# Nanobody variants against a DUF4258 domain-containing protein

Target, a DUF4258 domain-containing protein from Planctomycetia: MPWFEFFWTPEIEQHVAEHGVTVEQFEYVVMTSVAREFSHSNSQNTVAKGYDQTGRWLICVYEMIDTMTVLPVTAYEPTEE

Starting nanobody, numbered sequentially along the chain: QVQLVESGGGVVQPGRSLRLSCAASGFTSDNAIMGWYRQAPGKQRELVAYISLRGGWTRYADSVKGRFTISRDNSKNTMYLQMNSLKPEDTAVYYCARLDFGGGYYRYWGQGTQVTVSS

The two are predicted to dock like this:
């Protein structure tokens, strides 16, 4: 099991939900992603990419508060043609 | 024009307290979280504490739990960081930040205030 806990706020949960992503989908992608990218700027963001439990490809953005706590930031399903 | 302005930094002895303030102006919604970050010389900027503006929830880095308290006033224009039992390891530039969700996602930064804890 990952050692992460997720700290959701109403603003962040609502923001993610407006993109059609639930807390469970976000957490699943972050914990199971094989594609993580770290920002090299003053941004504290990490980007996790992966399929959720229903097979949707999601991009989930988060930041680490410390070694074990994830602050969710945003999530979305990339637009396709 | 949006702005975040920190104040309250200074030089104090270990064991003492300081209270930082962050005045926010120009923001049109409370769909945001605000927080304090700090950066010591030669280190990466780290999150210290944050507060949800709508929910009132707070979260702290392990290194400051029990010693620091983040809060805001009822007007929602000013955020505070009460720093008790200060240690030399708390020496850093402290930055106010706002993660705003009013028109998407954006992070705003203040200019920072120096906190120095030394005997």
């Amino acid at each position: 099991m990952p050692w992460f806990e997720f700290f959701w706020t109403p603003e962040i949960e609502q923001h993610v939900a407006e993109h059609g992503v639930t807390v469970e989908q976000f957490e699943y992608v972050v914990m199971t992603s094989v594609a993580r990218e770290f920002s090299h700027s003053n941004s504290q963001n990490t980007v996790a990419k992966g399929y959720d439990q229903t097979g949707r490809w999601l991009i989930c953005v988060y930041e680490m508060i410390d070694t074990m706590t994830v602050l969710p930031v945003t999530a979305y399903e990339p637009t396709e043609e | 024009q949006v702005q975040l302005v920190e104040s309250g930094g200074g030089v104090v002895q270990p064991g003492r307290s300081l209270r930082l303030s962050c005045a926010a102006s120009g923001f049109t919604s409370d769909n945001a979280i605000m927080g304090w970050y700090r950066q010591a010389p030669g280190k990466q900027r780290e999150l210290v504490a944050y507060i949800s503006l709508r929910g009132g929830w707070t979260r702290y880095a392990d290194s400051v739990k029990g010693r620091f308290t983040i809060s805001r006033d009822n007007s929602k224009n000013t955020m505070y960081l009460q720093m008790n039992s200060l240690k030399p390891e708390d020496t850093a530039v402290y930055y106010c930040a706002r993660l705003d969700f009013g028109g998407g996602y954006y992070r705003y930064w203040g200019q920072g205030t120096q906190v120095t804890v030394s005997s």

All structures and binding outcomes here were predicted, with no experimental measurements behind them.

## CDR3 and the polar site at target N45 and E63

Variant 1 changed the starting nanobody, the first template, from N to R at position 31 and from R to Q at position 107. It was predicted to bind worse. In CDR1, N31 had only grazed target E11, whereas R107 in CDR3 had formed a hydrogen bond to target N45 and a salt bridge to target E63. The variant could not be placed reliably on the target, but neutral glutamine cannot form that bridge, a plausible cost.

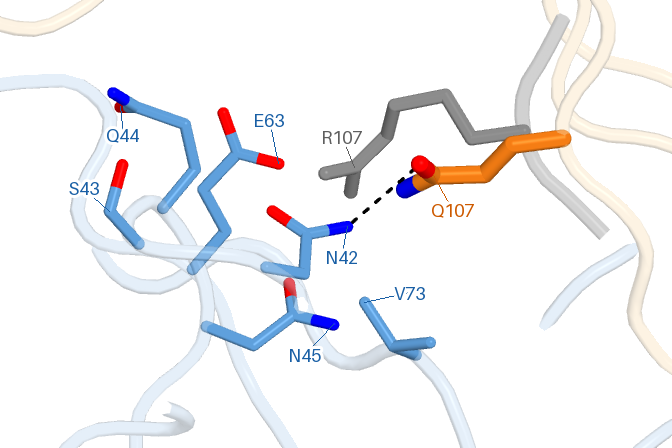
R to Q at position 107 near target N45 and E63, with the old side chain in gray, the new one in orange and target residues in blue. These views use one predicted model apiece and draw its polar contacts as dashes; the text goes by what most predictions agree on, which may be fewer bonds.

Variant 2, A to H at position 32 with G to N at position 104, came out behind the template in the prediction. A32 and G104 had lain at the edge of contact with target E11 and H15, respectively. No dependable complex emerged, and such faint contacts did not explain the result.

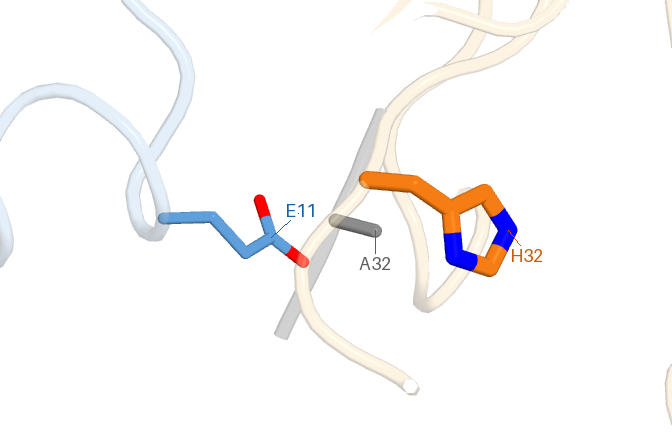
A to H at position 32, beside target E11.

Variant 3 combined Y to R at position 105 with R to D at position 107 and underperformed badly in silico. Binder Y105 had rested against target V73, and R107 had paired with target E63. The new arrangement was uncertain, but a charge beside valine and an acid facing another acid could both have been unfavorable.

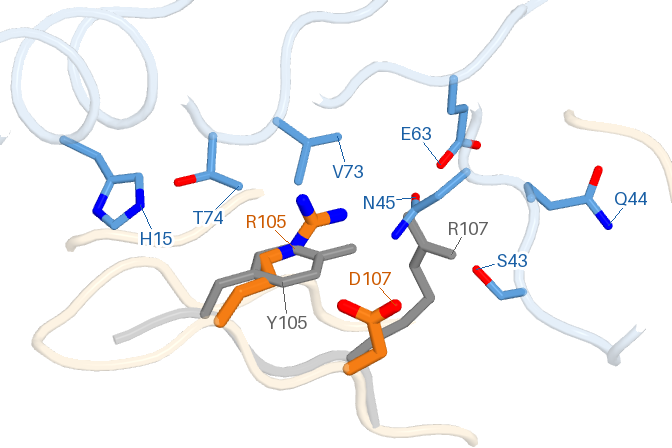
R to D at position 107 and Y to R at position 105, overlaid on the template's pose near target N45, E63 and V73.

Variant 4 carried R to I at position 54 and R to Y at position 107. It came out about level in the prediction, so the template was kept. In CDR2, I54 preserved both the packing against target E11 and the backbone hydrogen bond to it. Y107 gave up the salt bridge but hydrogen-bonded to target N45 and E63 and lay against S43 and N45, suggesting that position 107 did not require a positive charge.

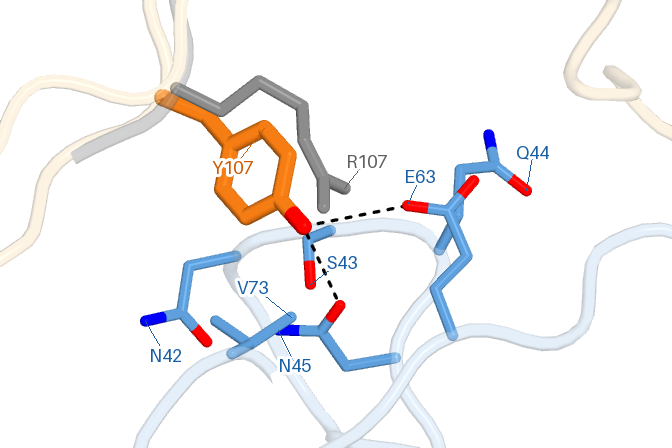
R to Y at position 107, among target S43, N45 and E63.

## The hydrophobic surface at target F7, I65, L71 and V73

Variant 5, I to N at position 33 with Y to F at position 105, was predicted to bind far worse. I33 had packed against target T9, E11 and L71, and the variant had no well-defined binding position. Since phenylalanine retained the ring that had met target V73, putting polar asparagine in place of isoleucine seemed the likelier cause, although neither substitution was tested alone.

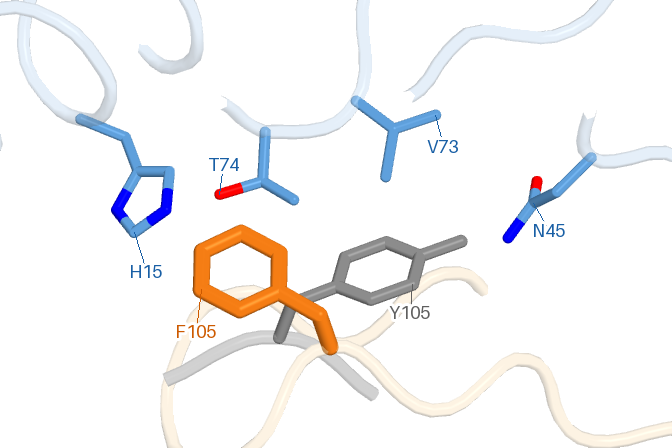
Y to F at position 105, near target H15, N45 and V73.

In variant 6, I to Y at position 33 accompanied Y to A at position 50. The pair came out far behind in the prediction. Binder Y50 had covered target F7, I65 and L71, with I33 also reaching L71. Alanine could have left this nonpolar patch exposed and Y33 could have crowded it, but the modelled complex was too uncertain to tell.

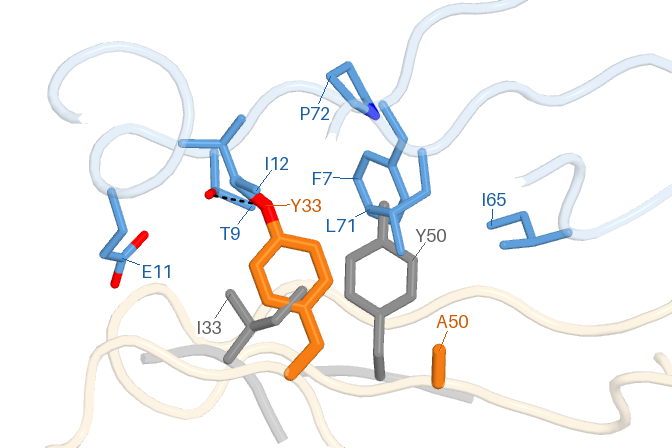
I to Y at position 33 and Y to A at position 50, with target F7, T9, E11, I65 and L71.

Variant 7 introduced L to Y at position 53 and Y to M at position 105, and it underperformed by a wide margin in silico. L53 had made a backbone hydrogen bond to target E11, while Y105 had contacted target V73. A backbone bond needs no particular side chain, and without a trustworthy new structure the size of the loss went unexplained.

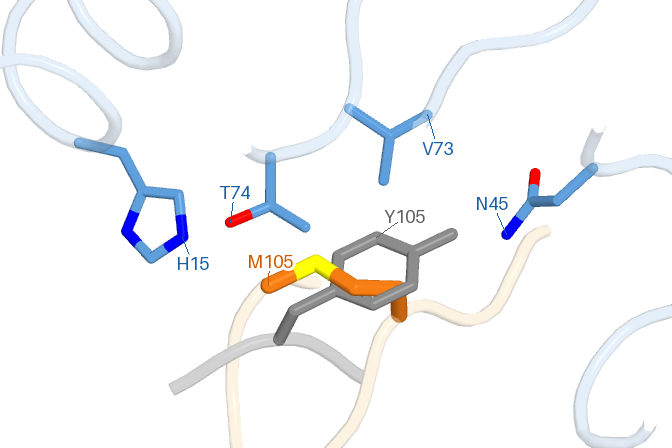
Y to M at position 105, close to target H15 and V73.

Variant 8 paired I to L at position 33 with R to Y at position 59. It was predicted to bind better and became the template. L33 still touched target T9 and E11 but exchanged L71 for I12. Y59 retained packing against target F7, I65 and T69, while a hydrogen bond to D66 replaced the salt bridge to E5 and the hydrogen bond to T69. Either leucine's fit against the target helix or an aromatic ring on the nonpolar patch might have helped.

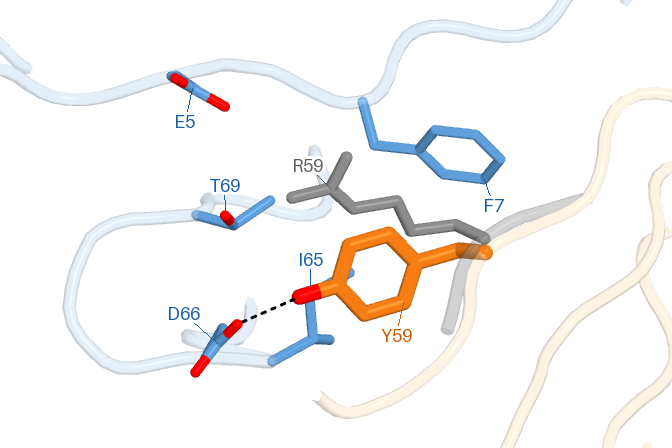
R to Y at position 59, with target E5, F7, I65, D66 and T69.

Variant 9, Y to T at position 59 with Y to A at position 105, outperformed that template in silico, and both substitutions were carried forward. T59 stayed against target F7 and I65 but let go of T69 and D66, while binder D62 gained packing and a backbone hydrogen bond with D66. Y105 had contacted target V73 and hydrogen-bonded to N45; A105 met target H15 instead. The smaller side chains may have let the nanobody settle more comfortably.

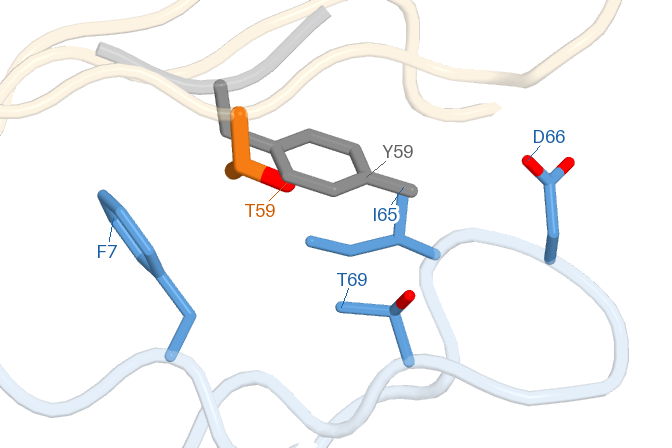
Y to T at position 59, near target F7, I65, D66 and T69.

## The loops around target E11 and H15

Variant 10 changed N to Y at position 31 and F to N at position 101. It came out far behind the new template in the prediction. N31 had scarcely reached target E11, but F101 had lain across E11, I12 and H15 of the target helix. No reliable placement was found. Losing that broad aromatic surface to a small amide was the more likely explanation.

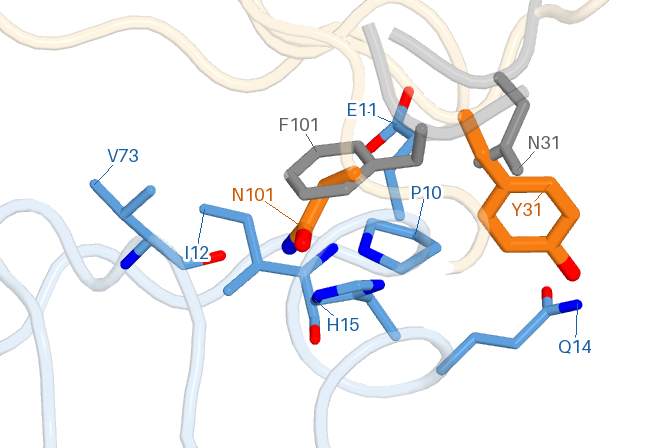
F to N at position 101 and N to Y at position 31, overlaid on the template's pose near target E11, I12 and H15.

Variant 11, S to H at position 52 with T to Y at position 59, was predicted to bind much worse. S52 had sat against target T9 and hydrogen-bonded to E11; the new contacts could not be assigned. Because Y59 had been tolerated in variant 8, suspicion fell on histidine, which may have been too bulky for the serine's place.

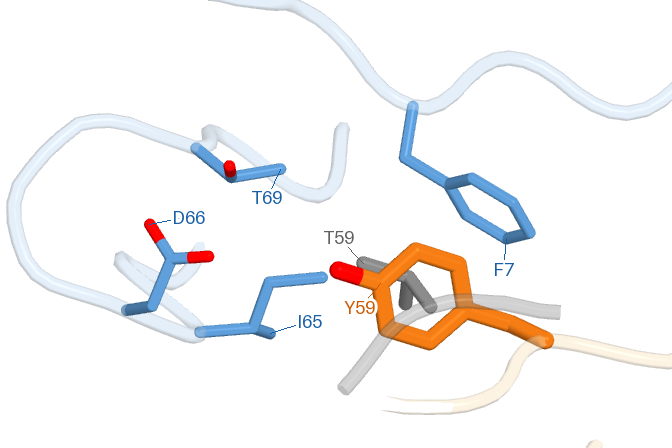
T to Y at position 59, beside target F7 and I65.

Variant 12 joined S to K at position 52 with L to H at position 53 and strongly underperformed in silico. Both original residues had hydrogen-bonded to target E11, L53 through a backbone bond. Although lysine might seem a good partner for glutamate, no convincing complex formed in the model. Its long side chain probably could not reproduce serine's short-range bond.

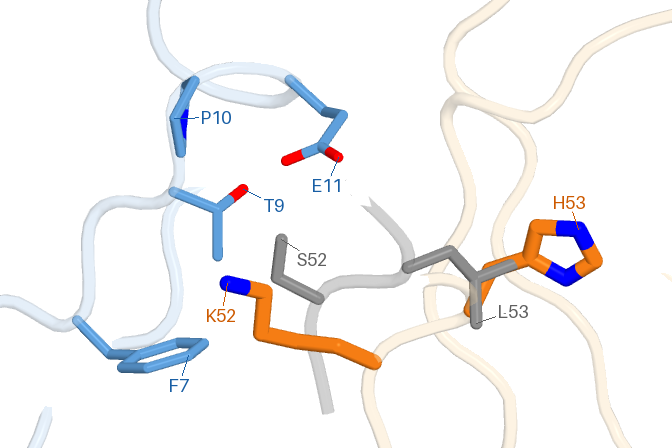
S to K at position 52 and L to H at position 53, with target T9 and E11.

With S to Q at position 52 and G to Q at position 104, variant 13 came out far behind in the prediction. S52 had engaged target T9 and E11, while G104 had merely brushed H15. The variant's geometry remained unresolved. The result again fitted a need for a small residue at position 52, though every replacement there came with a second substitution.

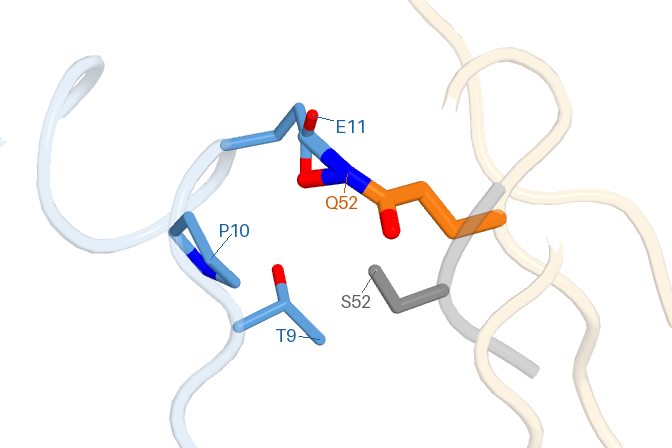
S to Q at position 52, next to target T9, P10 and E11.

Variant 14 carried G to L at position 104 and R to N at position 107, and it was predicted to bind far worse. Its position on the target was ambiguous. Asparagine was probably too short to link target N45 and E63 as R107 had, and leucine near target H15 may have restricted a loop that relied on glycine's flexibility.

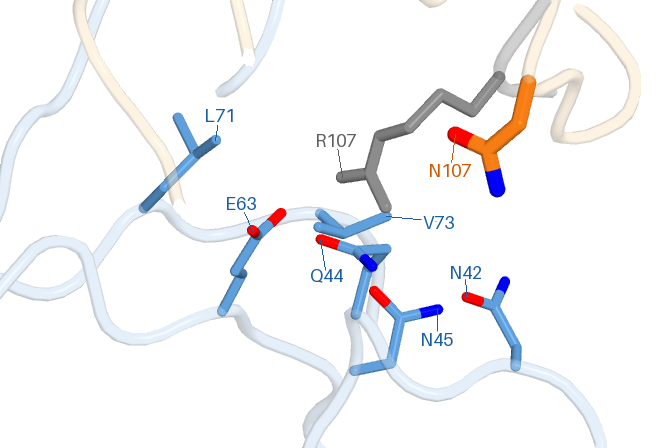
R to N at position 107, overlaid on the template's pose near target N45 and E63.

## CDR2 at target F7 and CDR3 at target V73

Variant 15, R to Q at position 54 with T to M at position 59, underperformed in silico. Q54 maintained the backbone hydrogen bond and packing with target E11. M59 reached target L71 as well as F7 and I65, and binder R107 gained a hydrogen bond to target N42. These added contacts did not account for the decline, although removing a positive charge near E11 may have contributed.

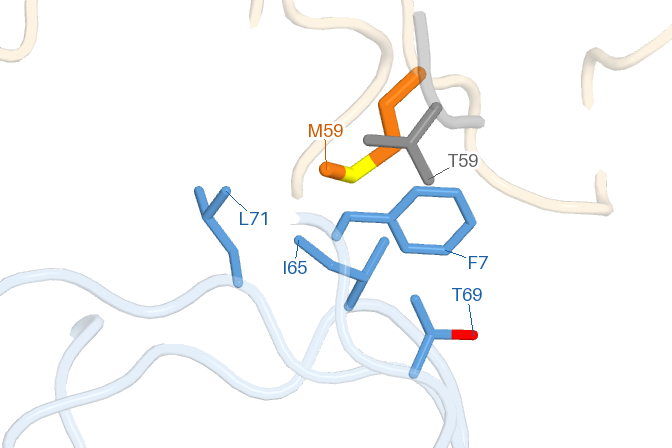
T to M at position 59, among target F7, I65 and L71.

Variant 16 combined W to E at position 57 with R to Y at position 107. It came out ahead in the prediction and replaced the template. W57 had spanned target F7, T9 and P10, whereas E57 touched only F7, and binder W109 lost its contact with target Q44. Y107 traded the salt bridge to target E63 for a hydrogen bond, kept the bond to N45 and packed against S43 and V73. This mix of polar and nonpolar contacts plausibly suited the site. However, the same substitution had brought no net gain in variant 4, so it could not be given sole credit.

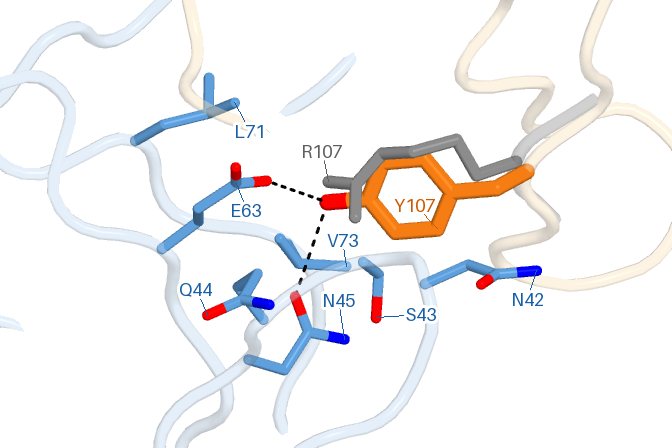
R to Y at position 107, with target S43, N45, E63 and V73.

Variant 17 changed A to Y at position 105 and Y to R at position 107. It was predicted to bind worse, and the template stood. A105, which by then touched target H15 and V73, gave way to a tyrosine that met V73 and hydrogen-bonded to N45. R107 recovered the salt bridge to target E63 but lost the packing against S43 and V73. The regained polar interactions apparently did not make up for the fit of A105 and Y107 together.

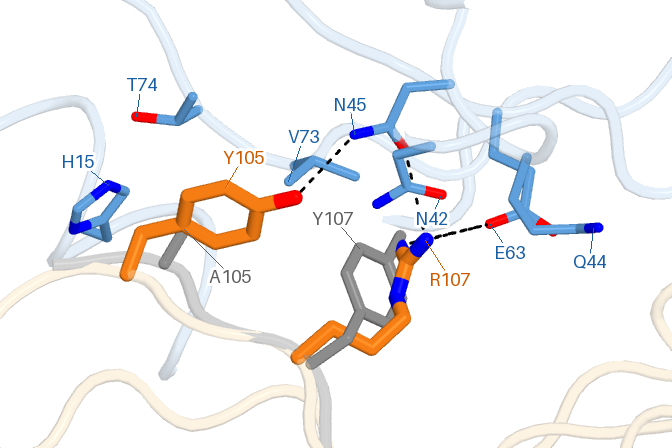
Y to R at position 107 and A to Y at position 105, near target H15, N45, E63 and V73.

## The interface as a whole

Variant 16 was the best design and was predicted to bind far better than the start, with a confidently modelled interface. It carried I to L at position 33, W to E at position 57, R to T at position 59, Y to A at position 105 and R to Y at position 107.

Final nanobody: QVQLVESGGGVVQPGRSLRLSCAASGFTSDNALMGWYRQAPGKQRELVAYISLRGGETTYADSVKGRFTISRDNSKNTMYLQMNSLKPEDTAVYYCARLDFGGGAYYYWGQGTQVTVSS

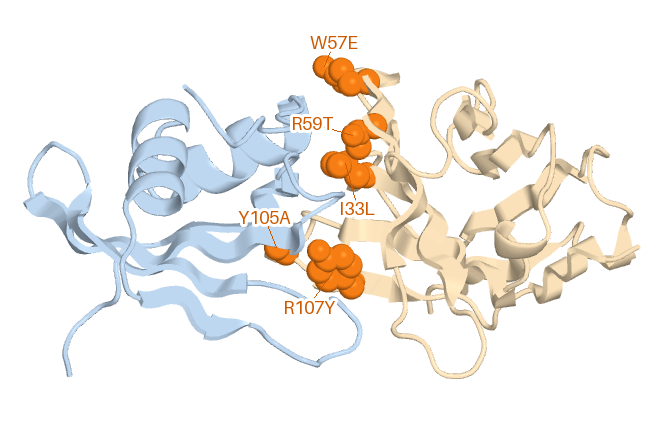
The final complex, with the target in pale blue, the binder in pale orange and the side chains that differ from the start as orange spheres.

At the target helix, the predictions favored an aliphatic residue at binder position 33, an aromatic ring at 101 and a small hydrogen-bonding serine at 52, with backbone bonds at 53 and 54 also holding target E11. Over the nonpolar patch of target F7, I65 and L71, they favored keeping binder Y50, with a compact threonine sufficient at 59. In CDR3, they preferred a small alanine at 105 together with tyrosine at 107, a hydrogen-bond donor long enough to reach target N45 and E63. Framework residues completed the modelled interface, including binder Y37 at target E63, L47 at target I65 and K65 at target D66.

Because substitutions came in pairs, the preferences at single positions remained inferences. With that caveat, the predictions argued against larger residues at 52 or 104, asparagine or tyrosine at 33, removal of the rings at 50 or 101, and an amide or acid at 107.